Q: A phenylalanine sits in the target's last strand, next to its first helix. What protein is this, and what faces that spot?

A: The target is a predicted nucleotidyltransferase from Selenomonas ruminantium, and the binder is an antibody Fv. Every structure and outcome here comes from a prediction model, with no binding measured.

Q: The target sequence is: MMQINELMMDYVKELKKIYGHKLMRVSLFGSYARGDNRAYSDINVFVLVDGTENDLHDYSDRLYEMTVEFNMKNDVDVQTLVMSTEYYNKWKYVHPLILNIKDEEIRFYGSLA

The starting Fv is: VH: QVQLLESGAVLARPGTSVKISCKASGFTIKNYYMHWVKQRPGQGLEWIGGNLLNKDNVMYDPKFQGRVTITADTSTSTVFMELSSLRSEDTAVYYCARLLNNSFDYWGQGTLVTVSS VL: DIQMTQSPSSLSASVGDRVTITCKASQDIDEQLSWYQQKPEKAPKSLIYYTDELDDGVPSRFSGSGSGTDYTLTISSLQPEDFATYYCLQTRKNRLTFGGGTKVEIK

Here is the predicted structure of the unmutated complex.
Amino acid sequence: MMQINELMMDYVKELKKIYGHKLMRVSLFGSYARGDNRAYSDINVFVLVDGTENDLHDYSDRLYEMTVEFNMKNDVDVQTLVMSTEYYNKWKYVHPLILNIKDEEIRFYGSLA
Amino acid sequence: QVQLLESGAVLARPGTSVKISCKASGFTIKNYYMHWVKQRPGQGLEWIGGNLLNKDNVMYDPKFQGRVTITADTSTSTVFMELSSLRSEDTAVYYCARLLNNSFDYWGQGTLVTVSS
Amino acid sequence: DIQMTQSPSSLSASVGDRVTITCKASQDIDEQLSWYQQKPEKAPKSLIYYTDELDDGVPSRFSGSGSGTDYTLTISSLQPEDFATYYCLQTRKNRLTFGGGTKVEIK
Repeated sequence: MMQINELMMDYVKELKKIYGHKLMRVSLFGSYARGDNRAYSDINVFVLVDGTENDLHDYSDRLYEMTVEFNMKNDVDVQTLVMSTEYYNKWKYVHPLILNIKDEEIRFYGSLA
Repeated sequence: QVQLLESGAVLARPGTSVKISCKASGFTIKNYYMHWVKQRPGQGLEWIGGNLLNKDNVMYDPKFQGRVTITADTSTSTVFMELSSLRSEDTAVYYCARLLNNSFDYWGQGTLVTVSS
Repeated sequence: DIQMTQSPSSLSASVGDRVTITCKASQDIDEQLSWYQQKPEKAPKSLIYYTDELDDGVPSRFSGSGSGTDYTLTISSLQPEDFATYYCLQTRKNRLTFGGGTKVEIK
């Protein structure tokens, strides 16, 4: 049985290939982060990328194709939510989804700050 | 500033238990995997266990399974390790560490546990 | 589980020497390896994560490389403060394992 933390470590490595130094945070949220998941639950991954929302479009095809392959290889359903640092910093104190992520997330990649 | 501050040195008798603490500042421990590492005098580093502690998702090295319990109190930002049925080979320094970026990026200063009759 | 074989167990070197330390994993760890420096009576200090990423504040004379099962830490020009014990750690599997350590001593 693949452990969620091992799966997340593998996914981070793939994200680093796509985003390079622009990759600012990778965290798990949702039922897997809370520990109330079922075996067939979606695996919700939060990804913070340095830049603007327009910058994210340059990566979207590569992210989609990698995630599909990753899900097929590992027989899982990773669902990735990507935000720019511009968007995240603007809304992080008020947006309900961002506040929920901040509360329940488990950090796998990032800097101290 | 990120800091991990461990409890003081312990002198214990064989067959008893010890519980050591690791207080975190500068981050929220519920959002990170926290681990414990053992080092016997003059020896290498040995992983004891860890993972997300406030969600009851804790993993232990089989060598310690059944004798070690790792817990956390997020309200006090403190991680604990309790080791029971102490033996002479448990004499060691015990480190707490935070896992991020596939690495232990911050370590406690270490807690010396001495087991002697 | 994954065994990490670190070599050499000790070495003697002079200031300015190029030092190479290796870790060999019993199975492919997909570059999920980190390096640590430990001085006597001190906690370990993180040097490198993900095989070749230098942690903040680590001098550029330190570098890491490797893939699959074979990984290397290199110190390009040894400095007096680099005399220490070095450890690798694999994080590919949840049962984390350290290498046995390499003690770098003054020649």

How are residues named?

A: Numbering is sequential along each chain. H: and L: mark the heavy and light chains; unprefixed residues are the target's. Each round is compared with the reference, the best design so far.

Q: The first round puts tryptophan in place of H:Tyr33, which packs on Asn5, Ile106 and Phe108, and glutamine in place of L:Arg92, which forms a salt bridge with Asp10. What happens?

A: Predicted binding is reduced, so the start remains the reference. Tryptophan keeps Asn5 and Phe108 but loses Ile106, and glutamine gives up the salt bridge. Either loss could be responsible.

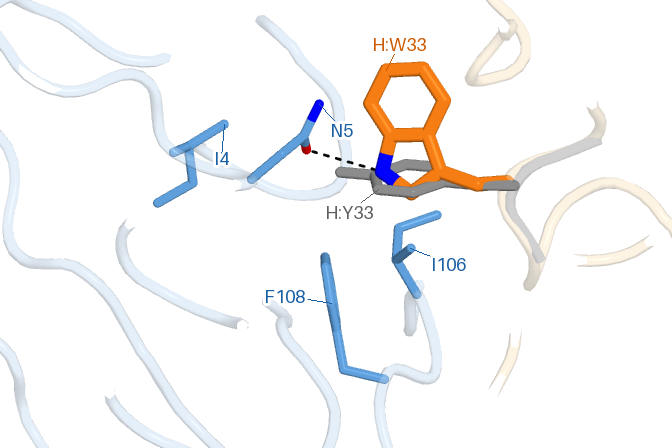
Tryptophan in place of H:Tyr33 near Asn5, Ile106 and Phe108, with the old side chain gray, the new orange and target residues blue. Throughout, dashed lines are the polar contacts of just the one model drawn; some don't hold up in repeat predictions, and the text doesn't count them.

Q: Next come histidine in place of H:Asn31, which bonds to the backbone of Glu105 and Arg107, and proline in place of H:Leu53, which has no lasting contact.

A: Predicted binding is improved, and both mutations enter the reference. Histidine keeps those hydrogen bonds, adds one to the Lys102 backbone and packs on Asp103. Proline makes no stable contact here but may stiffen CDR-H2. Their contributions cannot be separated.

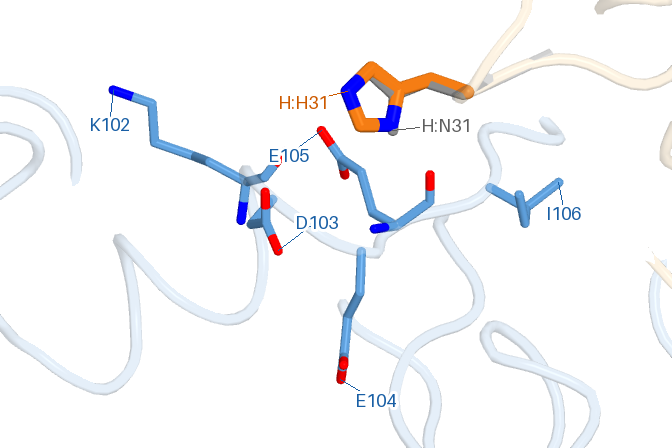
Histidine in place of H:Asn31, beside Lys102, Asp103 and Glu105.

Q: What about arginine in place of H:His31, which touches Lys102, Asp103, Glu105 and Arg107?

A: That reduces predicted binding. Arginine lies against Glu104 and Glu105 without forming a salt bridge, while neighboring H:Lys30 loses its bonds to Asp103. The longer side chain probably disturbs this arrangement.

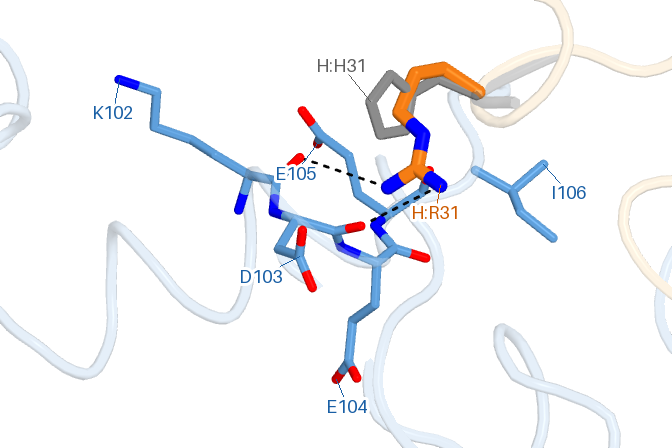
Arginine in place of H:His31, beside Asp103, Glu104 and Glu105.

Q: And glutamine in place of L:Glu31, a salt-bridge partner of Lys13?

A: Predicted binding is essentially unchanged, so glutamate stays. Glutamine hydrogen-bonds to Lys13, suggesting that a neutral polar partner suffices.

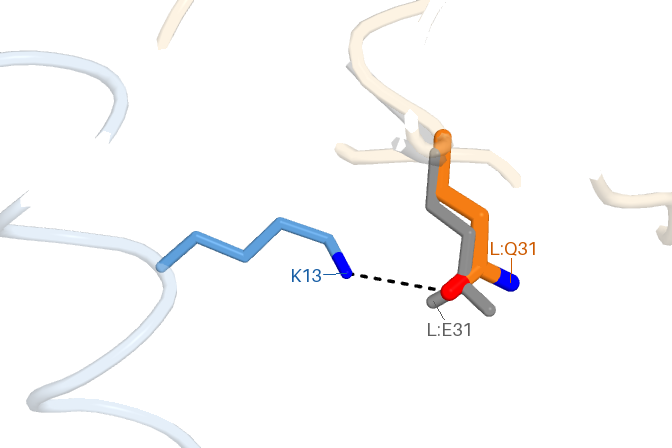
Glutamine in place of L:Glu31, beside Lys13.

Q: H:Leu100, in CDR-H3, packs on Arg107, Phe108 and Tyr109. What does glutamate in its place do?

A: Predicted binding is greatly reduced. Glutamate contacts Gly110 and abandons the packing along the strand. This surface seems to favor a hydrophobic side chain, even with Arg107 nearby.

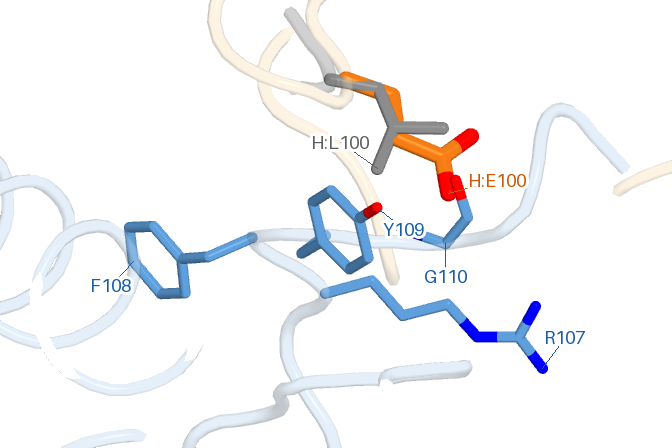
Glutamate in place of H:Leu100, near Arg107, Phe108, Tyr109 and Gly110.

Q: What follows from glycine in place of H:Tyr33, over Asn5, Ile106 and Phe108?

A: The model shows reduced binding. Glycine only grazes Ile106, and although H:Leu52 now reaches Phe108, it apparently cannot replace the ring's broad coverage.

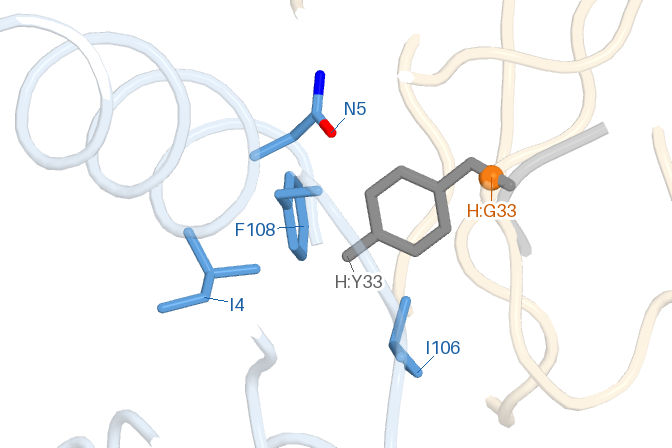
Glycine in place of H:Tyr33, near Asn5, Ile106 and Phe108.

Q: In CDR-L3, L:Asn94 hydrogen-bonds to Asn5 and Glu6 and packs on the latter. How does arginine fare in its place?

A: Predicted binding is sharply reduced. Only the bond from its backbone to Glu6 survives. A short amide likely fits the start of this helix better than a long, charged side chain.

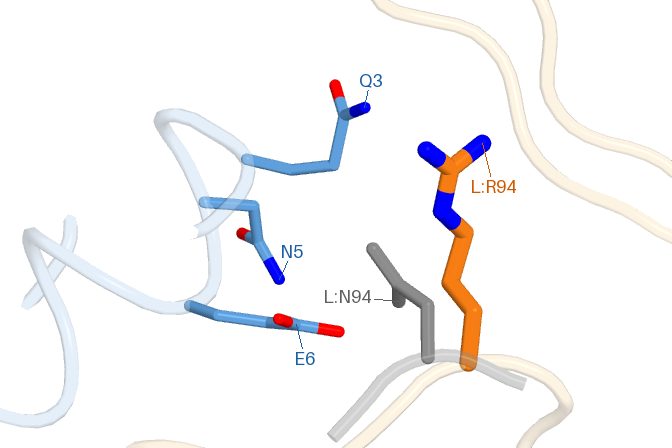
Arginine in place of L:Asn94, near Gln3, Asn5 and Glu6.

Q: Now take arginine in place of H:Leu52, which packs on Ile106, and leucine in place of H:Lys55, which lacks a steady partner.

A: Predicted binding stays about level, and neither is kept. Arginine retains Ile106 and bonds to the backbone of the target's Tyr32 and Ala33, while leucine brushes Arg34 and Gly35. The added contacts bring no evident net gain.

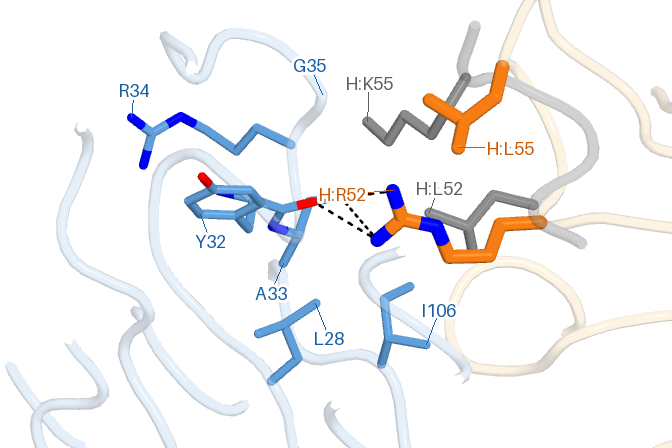
Arginine in place of H:Leu52 and leucine in place of H:Lys55, near the target's Tyr32, Ala33, Arg34, Gly35 and Ile106.

Q: How about arginine in place of H:Leu100, on Arg107 through Tyr109, with threonine in place of L:Glu31, which pairs with Lys13?

A: Predicted binding is heavily reduced, and the model cannot place the Fv reliably. A charge at H:100 is the likelier cause, given the glutamate result, but threonine may contribute.

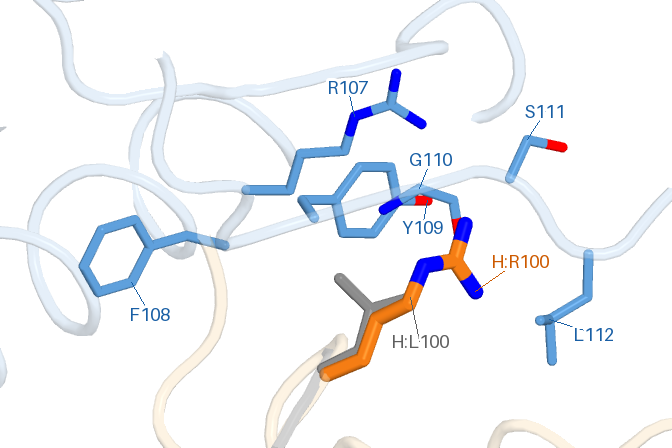
Arginine in place of H:Leu100, laid onto the reference's pose near Arg107, Phe108 and Tyr109.

Q: Another round has serine in place of L:Asp30, close to the like charges of Asp10 and Glu14, and glutamate in place of L:Asp55, which rests on Leu112.

A: Predicted binding hardly changes, so the reference stands. Serine removes the charge repulsion and packs on Lys13, while glutamate scarcely reaches Leu112. The effects may be small or may cancel.

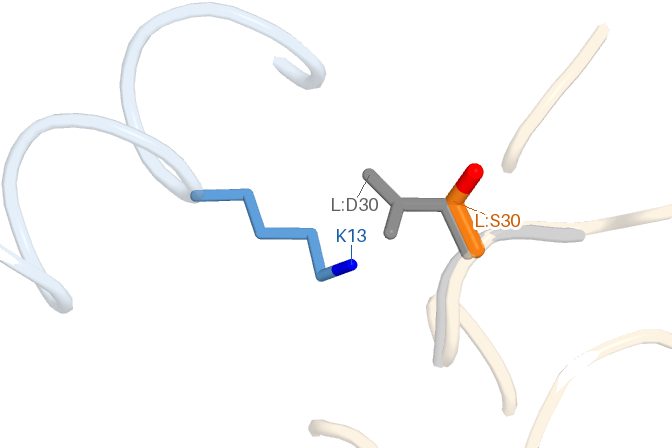
Serine in place of L:Asp30, beside Lys13.

Q: What of alanine in place of H:Asn102, which packs on Met9?

A: This improves predicted binding and becomes the reference. Alanine only skims Met9 and Phe108, so added contact is not the explanation. Possibly it avoids burying a polar group against hydrophobic side chains.

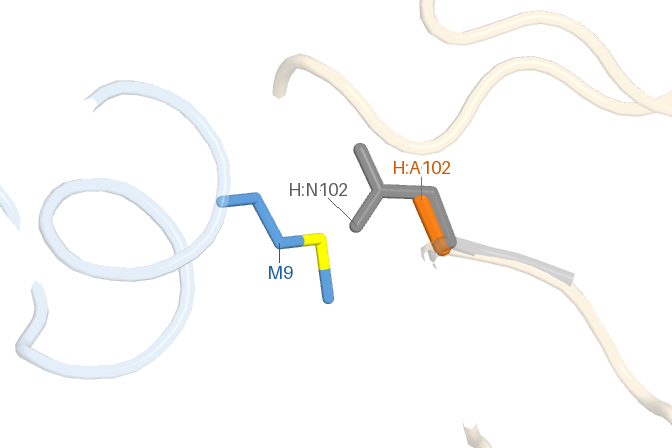
Alanine in place of H:Asn102, beside Met9.

Q: And aspartate in place of H:Ala102, with its light touch on Met9 and Phe108?

A: Predicted binding is much reduced. Aspartate packs on Met9, and L:Glu31 loses its salt bridge to Lys13, which L:Asp30 takes over. Stripping water from a charge beside methionine is probably costly, fitting the order of alanine, then asparagine, then aspartate.

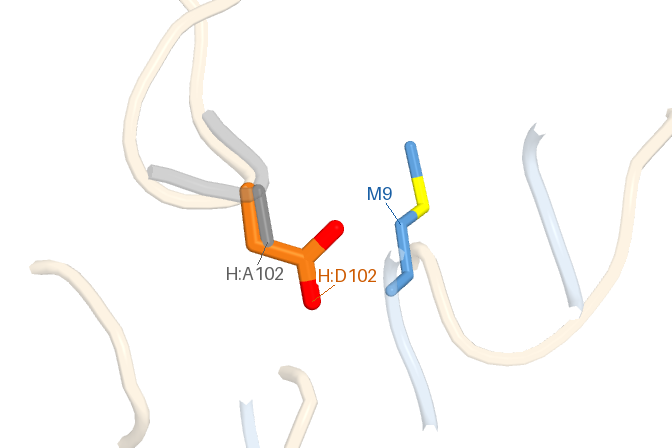
Aspartate in place of H:Ala102, beside Met9.

Q: H:Tyr32 lies against Arg107. What comes of phenylalanine in its place?

A: Predicted binding is much the same, and tyrosine stays. Phenylalanine also packs on Arg107, so the hydroxyl looks dispensable.

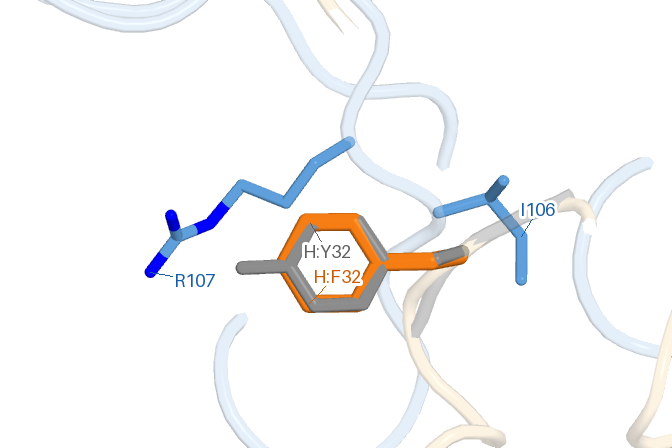
Phenylalanine in place of H:Tyr32, near Ile106 and Arg107.

Q: Consider glutamate in place of H:Pro53, which by now packs on Ile106, and glutamate in place of H:Asp56, which has no regular contact.

A: Together they reduce predicted binding. H:Glu53 leaves Ile106, and H:Glu56 just grazes Gly35. Losing proline's packing or rigidity is a plausible cause, though neither mutation is isolated.

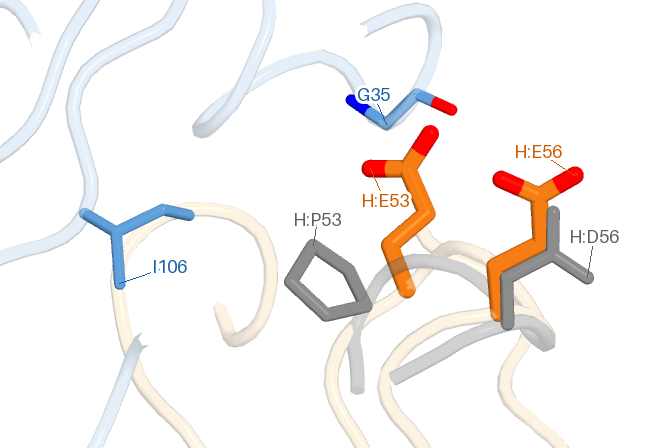
Glutamates in place of H:Pro53 and H:Asp56, near Gly35 and Ile106.

Q: What about tryptophan in place of H:Tyr32, on Arg107, with arginine in place of L:Asn94, which bonds to Asn5 and Glu6?

A: Predicted binding is strongly reduced. Tryptophan still packs on Arg107, but arginine loses the hydrogen bonds and barely reaches Asn5. That arginine alone caused a large drop earlier, so it could explain this one.

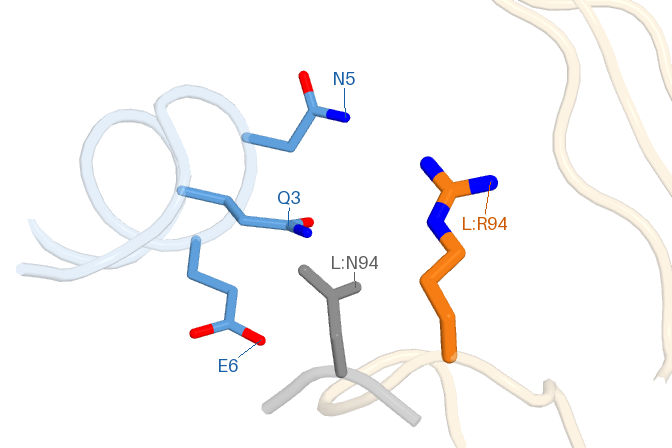
Arginine in place of L:Asn94, near Gln3, Asn5 and Glu6.

Q: And lysines in place of both H:Tyr32, against Arg107, and H:Tyr106, which brushes Leu112?

A: Predicted binding is severely reduced, with no trustworthy pose to inspect. Trading a ring for a positive charge beside Arg107 may cause repulsion, but the other lysine cannot be ruled out.

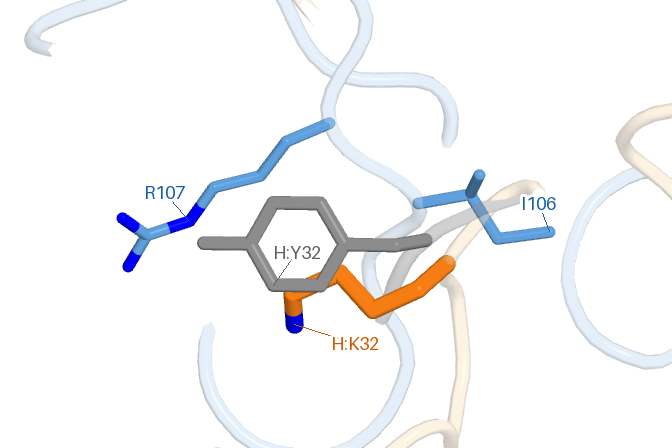
Lysine in place of H:Tyr32, laid onto the reference's pose near Ile106 and Arg107.

Q: How does isoleucine in place of H:Tyr106, at the fringe of Leu112, compare?

A: Predicted binding is effectively unchanged, and tyrosine is retained. Isoleucine makes no persistent contact, so that slight touch probably matters little.

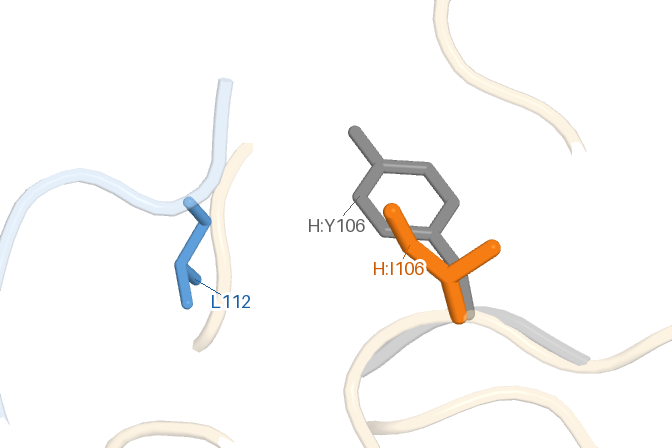
Isoleucine in place of H:Tyr106, near Leu112.

Q: Which design is best overall?

A: The one carrying H:His31, H:Pro53 and H:Ala102. Its predicted binding is greatly improved over the start, and its interface is modelled with confidence.

Its sequences are: VH: QVQLLESGAVLARPGTSVKISCKASGFTIKHYYMHWVKQRPGQGLEWIGGNLPNKDNVMYDPKFQGRVTITADTSTSTVFMELSSLRSEDTAVYYCARLLNASFDYWGQGTLVTVSS VL: DIQMTQSPSSLSASVGDRVTITCKASQDIDEQLSWYQQKPEKAPKSLIYYTDELDDGVPSRFSGSGSGTDYTLTISSLQPEDFATYYCLQTRKNRLTFGGGTKVEIK

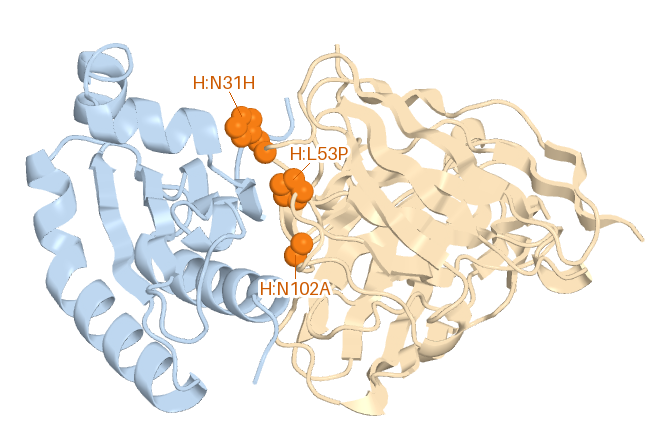
The final complex, with the target pale blue, the binder pale orange and side chains that differ from the start as orange spheres.

Q: What does this target want from a binder?

A: Along the strand from Ile106 to Tyr109, the predictions favor leucine at H:100, tyrosine at H:33 and an aromatic ring at H:32, with H:His31 and H:Asn101 pairing with the target's backbone. Histidine at H:31 and proline at H:53 are favored as a pair, alongside H:Lys30 bridging to Asp103.

On the helix, they favor a small nonpolar residue at H:102 beside Met9 and asparagine at L:94 for Asn5 and Glu6. L:Arg92 pairs with Asp10, though its own contribution is unresolved, and Lys13 accepts glutamate or glutamine at L:31.

They disfavor charge at H:100, aspartate at H:102, glycine at H:33, and arginine at H:31 or L:94, even though acidic target residues lie close to those two positions.